Substitutions in a minibinder against SoxS

The target is the regulatory protein SoxS from Rhodobacterales.

Target sequence: MIRKISALLFLWVASATFSTAGTELVMVEEPGCVYCMRWNTEVGPIYPKTPEGQAAPLRRIDLTESLPADLSFRSRPVFTPTFVLMRDGQEVSRIEGYMGDNLFWGMLGMMFEQNSVHRSGG

Starting binder, the initial template: DRERRRRERSRRIRQKAPKFRRRAAELRRALMRADDDPDRGDRKARFRDSALRALDEFLDVARDERDDPEFDHAYRVFLTLHRFYSEYYLRD

Predicted complex (target, then binder):
Amino acid sequence: MIRKISALLFLWVASATFSTAGTELVMVEEPGCVYCMRWNTEVGPIYPKTPEGQAAPLRRIDLTESLPADLSFRSRPVFTPTFVLMRDGQEVSRIEGYMGDNLFWGMLGMMFEQNSVHRSGG
Amino acid sequence: DRERRRRERSRRIRQKAPKFRRRAAELRRALMRADDDPDRGDRKARFRDSALRALDEFLDVARDERDDPEFDHAYRVFLTLHRFYSEYYLRD
Repeated sequence: MIRKISALLFLWVASATFSTAGTELVMVEEPGCVYCMRWNTEVGPIYPKTPEGQAAPLRRIDLTESLPADLSFRSRPVFTPTFVLMRDGQEVSRIEGYMGDNLFWGMLGMMFEQNSVHRSGG
Repeated sequence: DRERRRRERSRRIRQKAPKFRRRAAELRRALMRADDDPDRGDRKARFRDSALRALDEFLDVARDERDDPEFDHAYRVFLTLHRFYSEYYLRD
């Protein structure tokens, strides 16, 4: 009797962790990128603490290196910073450039809504 | 050589500056008119305010000829904003 209840709780915990898998925000950066450094200062420290950061965890890649084999981009990124919304390693949308946190959060919110990214919380 | 290509690209973009200013002004007016839709709510207002600030920053950078990397970046942000506005507000 007690063993069956424990098994159900175990499955519930596994389901919770699965709900965040497969969606990520890929930041394409490079050495010397001034606007990348601004994002890292203004948004980077708080991003993982937000509903957006929990729904699409940040993954950083360096444009000067080979693109990861597990990511499929619609076109090779050529501008930094570029933020690419990935679903199961497939690009669904991107934001090119960064000109302040207010604009970033607004465009990120639209991108998530247009692509059905669920933000927990609130 | 990379610096020369960047300067040439920026010069071509600046030659189109009157066209870009008109497009930015058109987008700005469209964002201002979007506030007349009572069904759009506060989310659209917050995006509009952020977009208006970004357009003003782009127009300021477009007037300053001293910093080509800032102009190229501001131009890219403007193009991205224009695409998102078209997908978000003009798809209907």

All structures here are models, and the effects on binding are computed estimates that no experiment has tested.

The first variant carries V77K, F84Q and Y88H, and its predicted binding is greatly reduced. In the template, V77 rests on target G97 and M99, F84 on target I95, M107, M110 and M111, and Y88 on target M110. The variant cannot be placed reliably, plausibly because charged and polar groups suit this methionine-rich surface poorly.

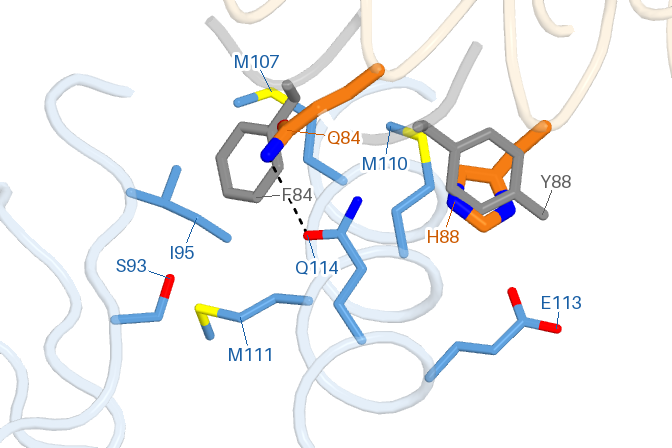
F84Q and Y88H near target I95, M107, M110 and M111, with old side chains in gray, new ones in orange and target residues in blue. These views use one predicted model apiece and draw its polar contacts as dashes; only those that persist from model to model count as bonds in the text.

F47R, A51Y and R76N together are predicted to weaken binding. No dependable pose emerges. The substitutions remove the F47 ring from target G106 and M110 and the R76 salt bridge to target E96, while adding bulk where A51 only grazes target L103. Any of these could be responsible.

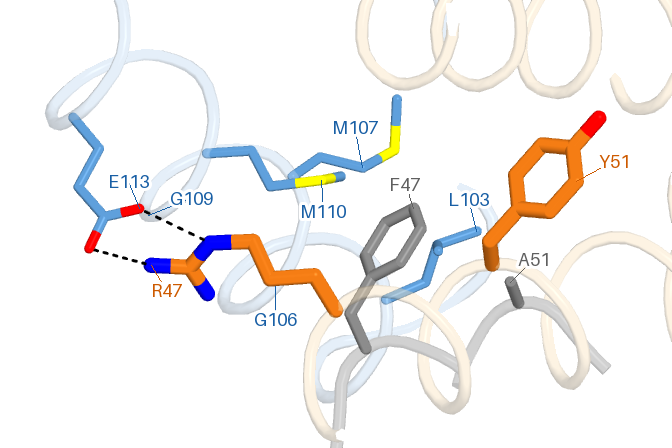
F47R and A51Y beside target L103, G106 and M110.

With S50T and L81M, predicted binding is improved, and this variant becomes the template. Binder position 50 moves its contact from target L103 to N102. L81 scarcely reaches target L103 and M107, whereas the longer, flexible M81 packs against both. Binder F47, F58 and V77 also gain contacts, though E57 leaves target M99. Fuller hydrophobic packing may explain the gain, but neither substitution is tested alone.

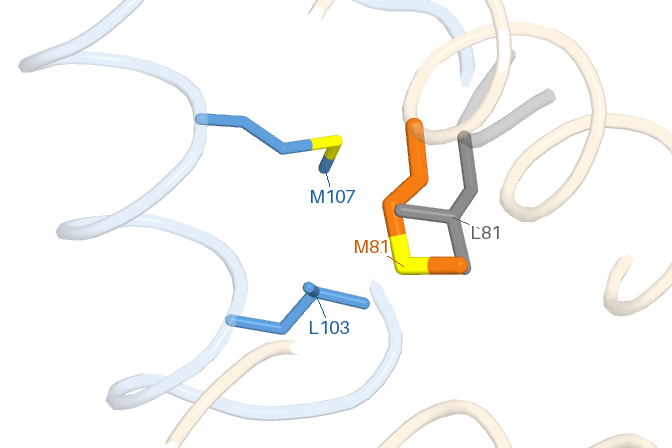
L81M with target L103 and M107.

For R14M with G41T, the predicted effect is negative. Neither position, in helix 1 and a loop respectively, holds a stable contact with the target before or after. Binder F47 loses target G109, and binder A54 and F58 lose target L103, but the contacts do not reveal why.

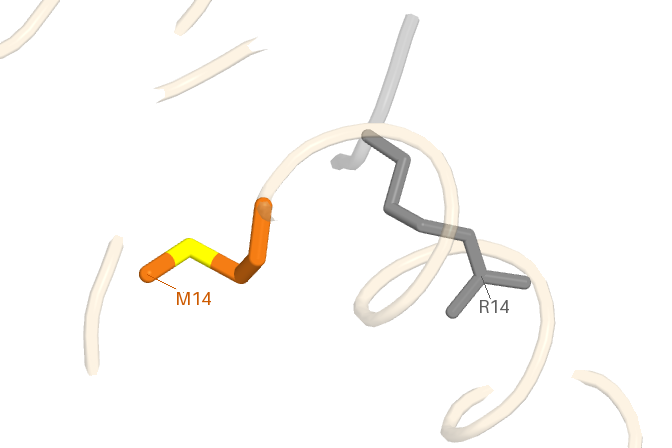
R14M, with the old binder overlaid on the new pose and no target residue near enough to draw.

R2L and R5Y, in helix 1, are disfavored by the calculation. The arginines have no lasting contact, while L2 reaches target L63 and V78, and Y5 also meets V78. In the main interface, however, binder F58 loses target L103 and binder M81 loses target M107. The added peripheral packing may come at the expense of the central fit.

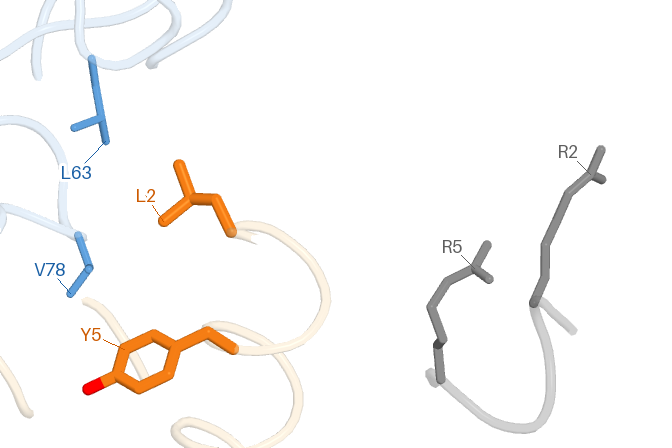
R2L and R5Y near target L63 and V78, with the old binder overlaid on the new pose.

Pairing G41T with K44E reduces predicted binding. T41 stays clear of the target. On helix 2, K44 lies at the edge of contact with target E113, so a glutamate there brings negative charges together. Repulsion is a likely cost, and binder F58 and M81 also lose their packing against target L103.

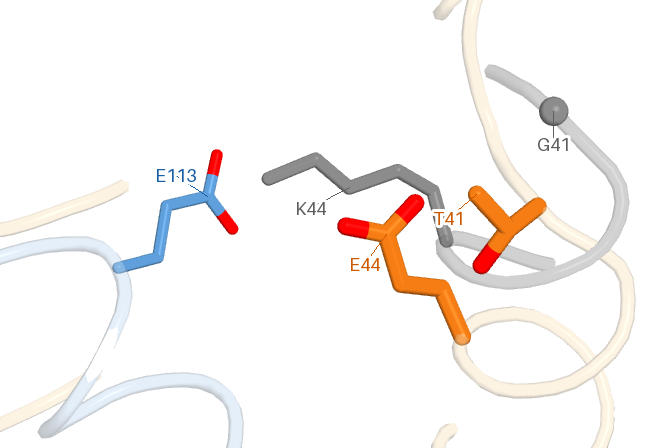
K44E and G41T with target E113.

M81Q with F84N has a strongly negative predicted effect. In the template, these helix 3 residues together cover target I95, L103, M107, M110 and M111. The variant has no reliable bound arrangement, consistent with the cost of burying amides against side chains that offer little hydrogen bonding in return.

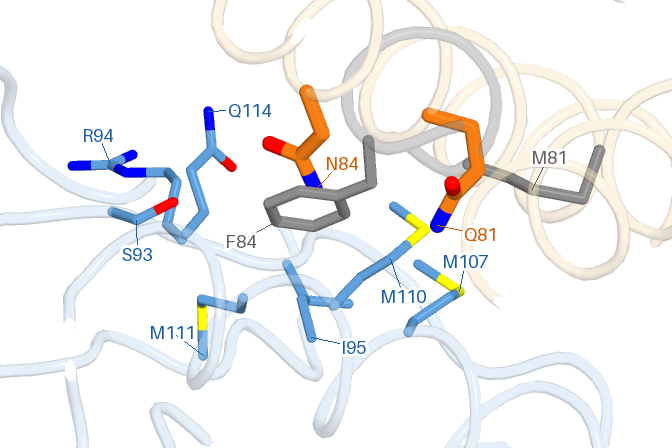
F84N and M81Q facing target I95, M107, M110 and M111.

H73Y with E87L is disfavored by the calculation. Y73 keeps the histidine's hydrogen bond to the target Y98 backbone and its contacts with target Y35 and G97, and extends over target F79, Y98 and M99. L87 rests against target Q114, which E87 only brushes. These additions do not explain the decline, though binder F58 and V77 lose packing with target L103 and Y98, respectively.

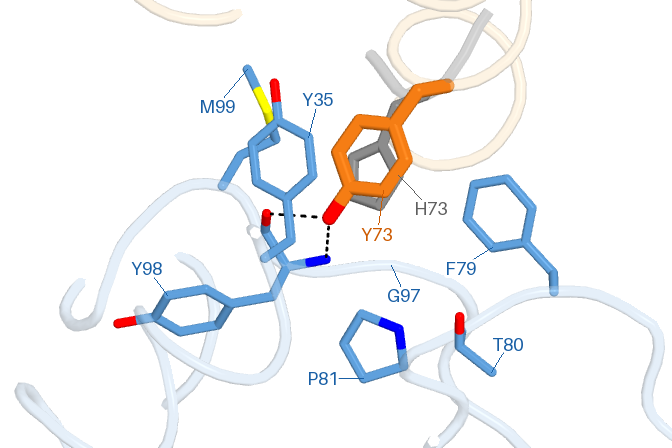
H73Y among target Y35, F79, G97, Y98 and M99.

G41T with Y88G is predicted to strengthen binding, and both are carried into the template. Glycine gives up the tyrosine's packing on target M110 and Q114 and its hydrogen bond to target E113, while T41 has no steady partner. Elsewhere, binder R43 gains a salt bridge to target E52 and packing on W105, and binder F47 reaches target L103 as A54 and F58 leave it. The benefit may therefore be indirect, through a resettling of helix 2.

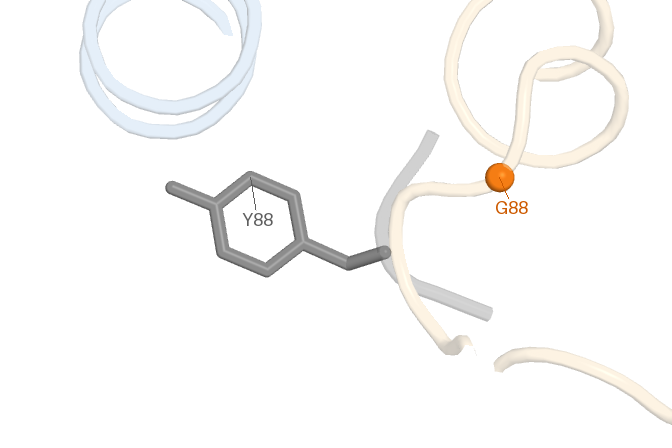
Y88G, with the old binder superimposed on the new pose and no target residue within drawing range.

With A54G and R76M, predicted binding falls sharply. G54 loses the alanine's marginal contact with target M99, and glycine may also destabilize helix 2. M76 lies against target F79 and E96 but cannot form the arginine's salt bridge to E96. Binder R43 also parts from target E52 and W105, so lost charge pairing is a plausible cause.

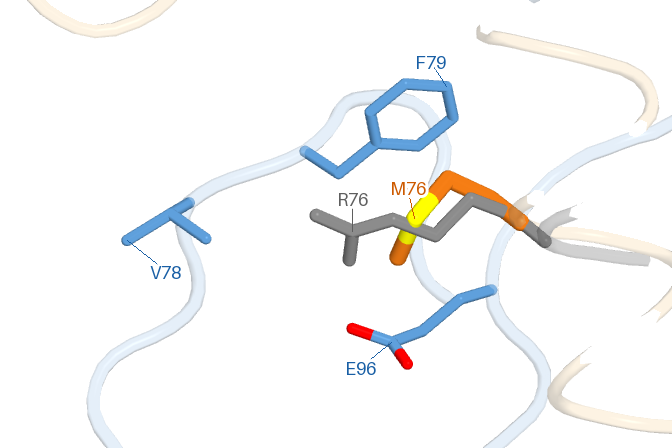
R76M beside target V78, F79 and E96.

A variant with D37R and H73N is strongly disfavored by the calculation. Loop position 37 reverses its charge without engaging the target. N73 retains target Y35, F79 and the hydrogen bond to the Y98 backbone, but loses G97, and binder R43 slips off target W105. These modest changes do not readily account for so large a decline.

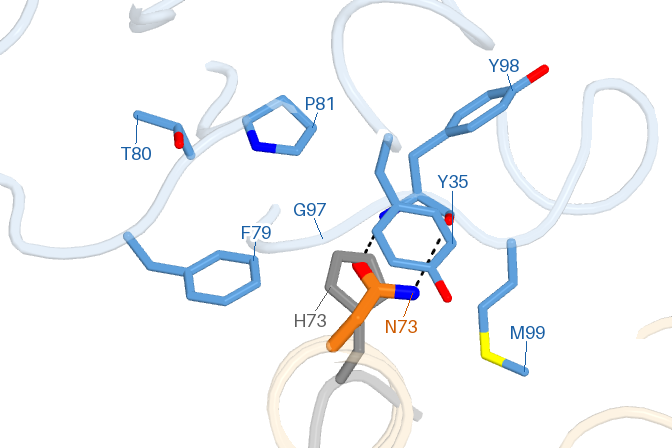
H73N with target Y35, F79, G97 and Y98.

R76L, T80F and F84Y are predicted to weaken binding greatly, and the complex has no trustworthy pose. In the template, binder T80 fits against target I95 and M107 and hydrogen bonds to the E96 backbone. Phenylalanine lacks the hydroxyl and may be too large here. L76 also forfeits the salt bridge to target E96, and Y84 adds a polar tip at a hydrophobic site.

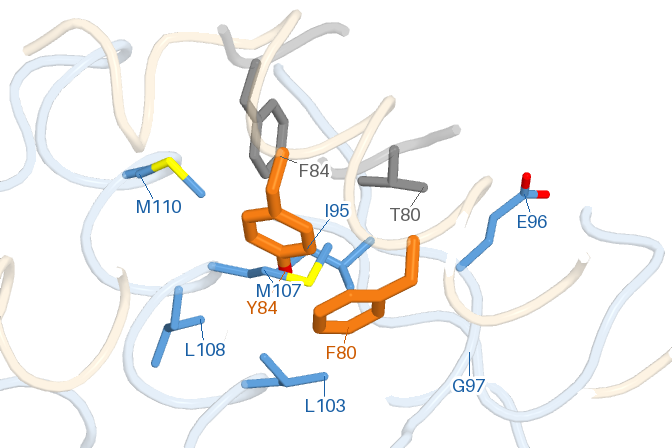
T80F and F84Y near target I95, E96, M107 and M110, with the variant overlaid on the earlier design's pose.

For R76M with R83Q, the predicted effect is strongly negative. M76 again preserves packing on target F79 without the salt bridge to E96. The shorter Q83 loses the arginine's hydrogen bond to the target R94 backbone, and binder R43 detaches from target E52 and W105. This suggests that packing cannot replace the polar links between helix 3 and the target strand.

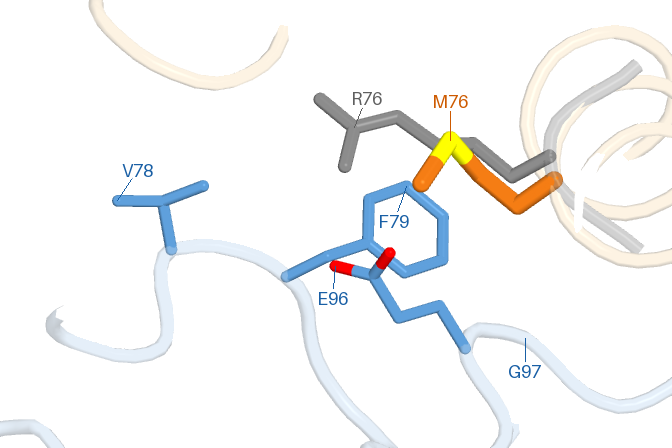
R76M near target V78, F79, E96 and G97.

Combining T50I, V77H and R83H greatly reduces predicted binding. Without a credible pose, the explanation rests on the template. Isoleucine cannot reproduce the T50 hydrogen bond to target N102, and H83 may be too short to reach the target R94 backbone. H77 puts a larger, polar ring where valine sits against target G97, M99 and M107.

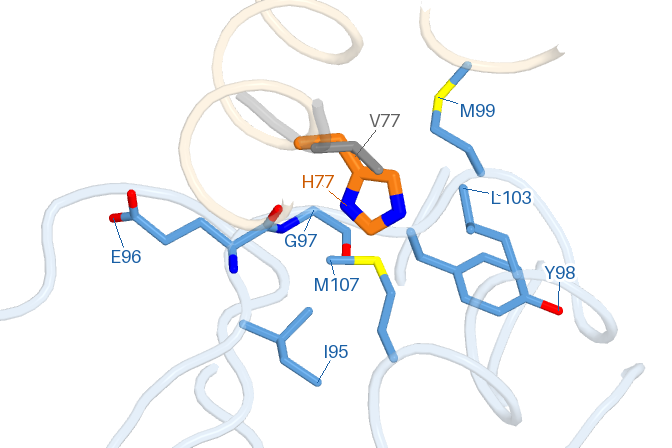
V77H facing target G97, Y98, M99 and M107.

F47S with Y89N is predicted to weaken binding substantially. F47 spans target L103, G106, M107 and M110, and serine keeps none of these contacts. Binder R43 also loses target E52 and W105. Since binder position 89 has no stable contact in either form, the missing F47 ring is the likelier cause.

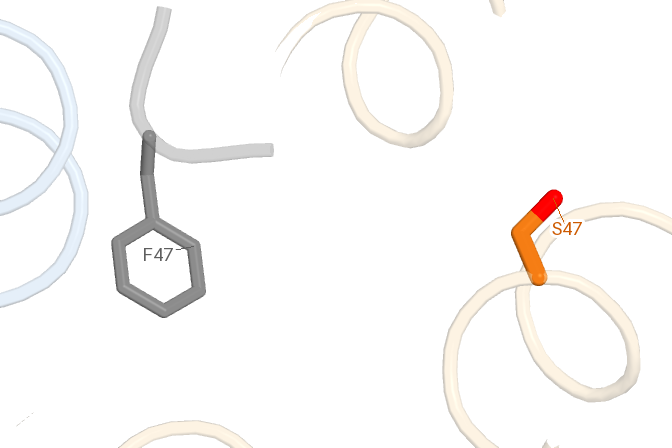
F47S, with the old binder overlaid on the new pose and no target residue close enough to show.

H73Y, R76I and R83I, all on helix 3, have a strongly negative predicted effect. The model cannot place this variant with confidence. Isoleucine can make neither the R76 salt bridge to target E96 nor the R83 hydrogen bond to the target R94 backbone. Losing both links is a plausible cause, though H73Y, beside target Y35, F79 and G97, also appears in an earlier disfavored variant and may contribute.

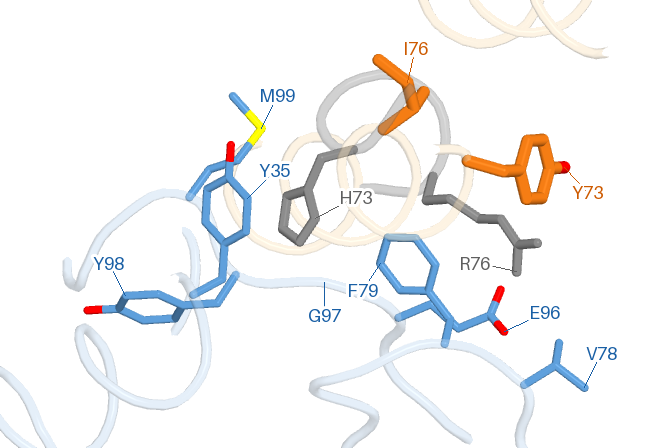
H73Y and R76I near target Y35, F79, E96 and Y98, with the variant overlaid on the earlier design's pose.

R46S, F47T and T50R together are strongly disfavored by the calculation. S46 loses a marginal contact with target N102, and T47 retains only target M110. R50 merely skims the target helix, where T50 hydrogen bonds to target N102 and packs against L103. Helix 2 appears to lose much of its hold.

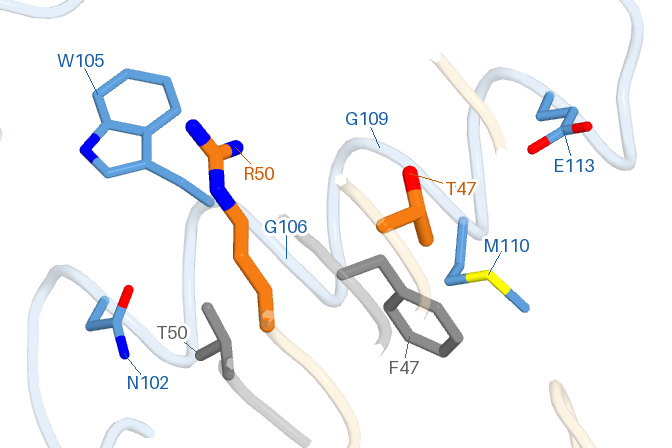
F47T and T50R near target N102, W105, G106 and M110, with the old binder superimposed on the new pose.

With R43A, H73N and F84L, predicted binding is improved, and all three are kept. A43 trades the arginine's contacts with target E52 and W105 for packing on E113, and removes a positive charge near target R119. Binder T41 now hydrogen bonds to target E113, and binder K44 meets target M110. L84 keeps target M107 and M111 while releasing I95 and M110, and N73 preserves the bond to the target Y98 backbone. Relieved repulsion and the new loop contact may help, but no substitution is isolated, and H73N also occurs in a strongly disfavored variant.

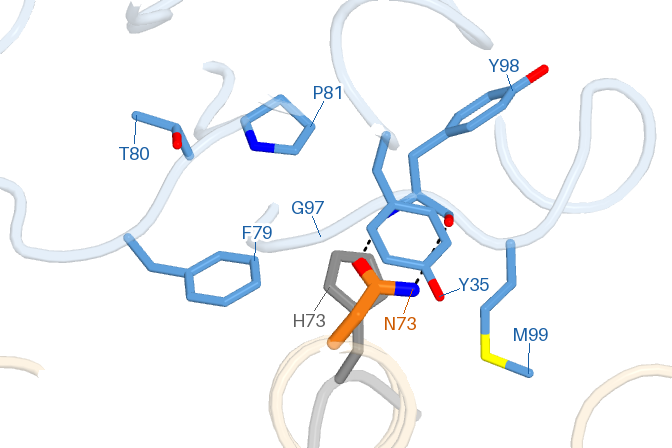
H73N beside target Y35, F79, G97 and Y98.

This last variant is the best overall, with predicted binding greatly improved over the start and a confidently modeled interface. It carries G41T, R43A, S50T, H73N, L81M, F84L and Y88G.

Final sequence: DRERRRRERSRRIRQKAPKFRRRAAELRRALMRADDDPDRTDAKARFRDTALRALDEFLDVARDERDDPEFDNAYRVFLTMHRLYSEGYLRD

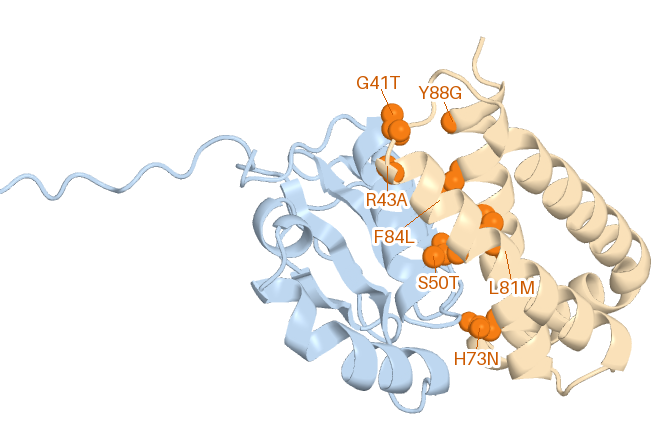
The final complex, with the target in pale blue, the binder in pale orange and side chains that differ from the start as orange spheres.

The predictions favor a binder whose helices 2 and 3 cover the hydrophobic surface formed by target I95, M99, L103, M107, M110 and M111. On the binder, that means a large hydrophobic ring at 47, a compact nonpolar residue at 77, and nonpolar side chains such as methionine at 81 and leucine or phenylalanine at 84. Threonine suits binder positions 50 and 80, near target N102 and the E96 backbone, respectively.

Around this core, the calculations favor keeping polar links: arginine at binder 76 for target E96, arginine at binder 83 for the target R94 backbone, and histidine or asparagine at binder 73 for the target Y98 backbone. They disfavor variants with polar or charged residues at binder 47, 77, 81 or 84, bulk at 50 or 80, replacement of either arginine, or a negative charge at 44 near target E113. Because every variant combines substitutions, each of these preferences is an inference.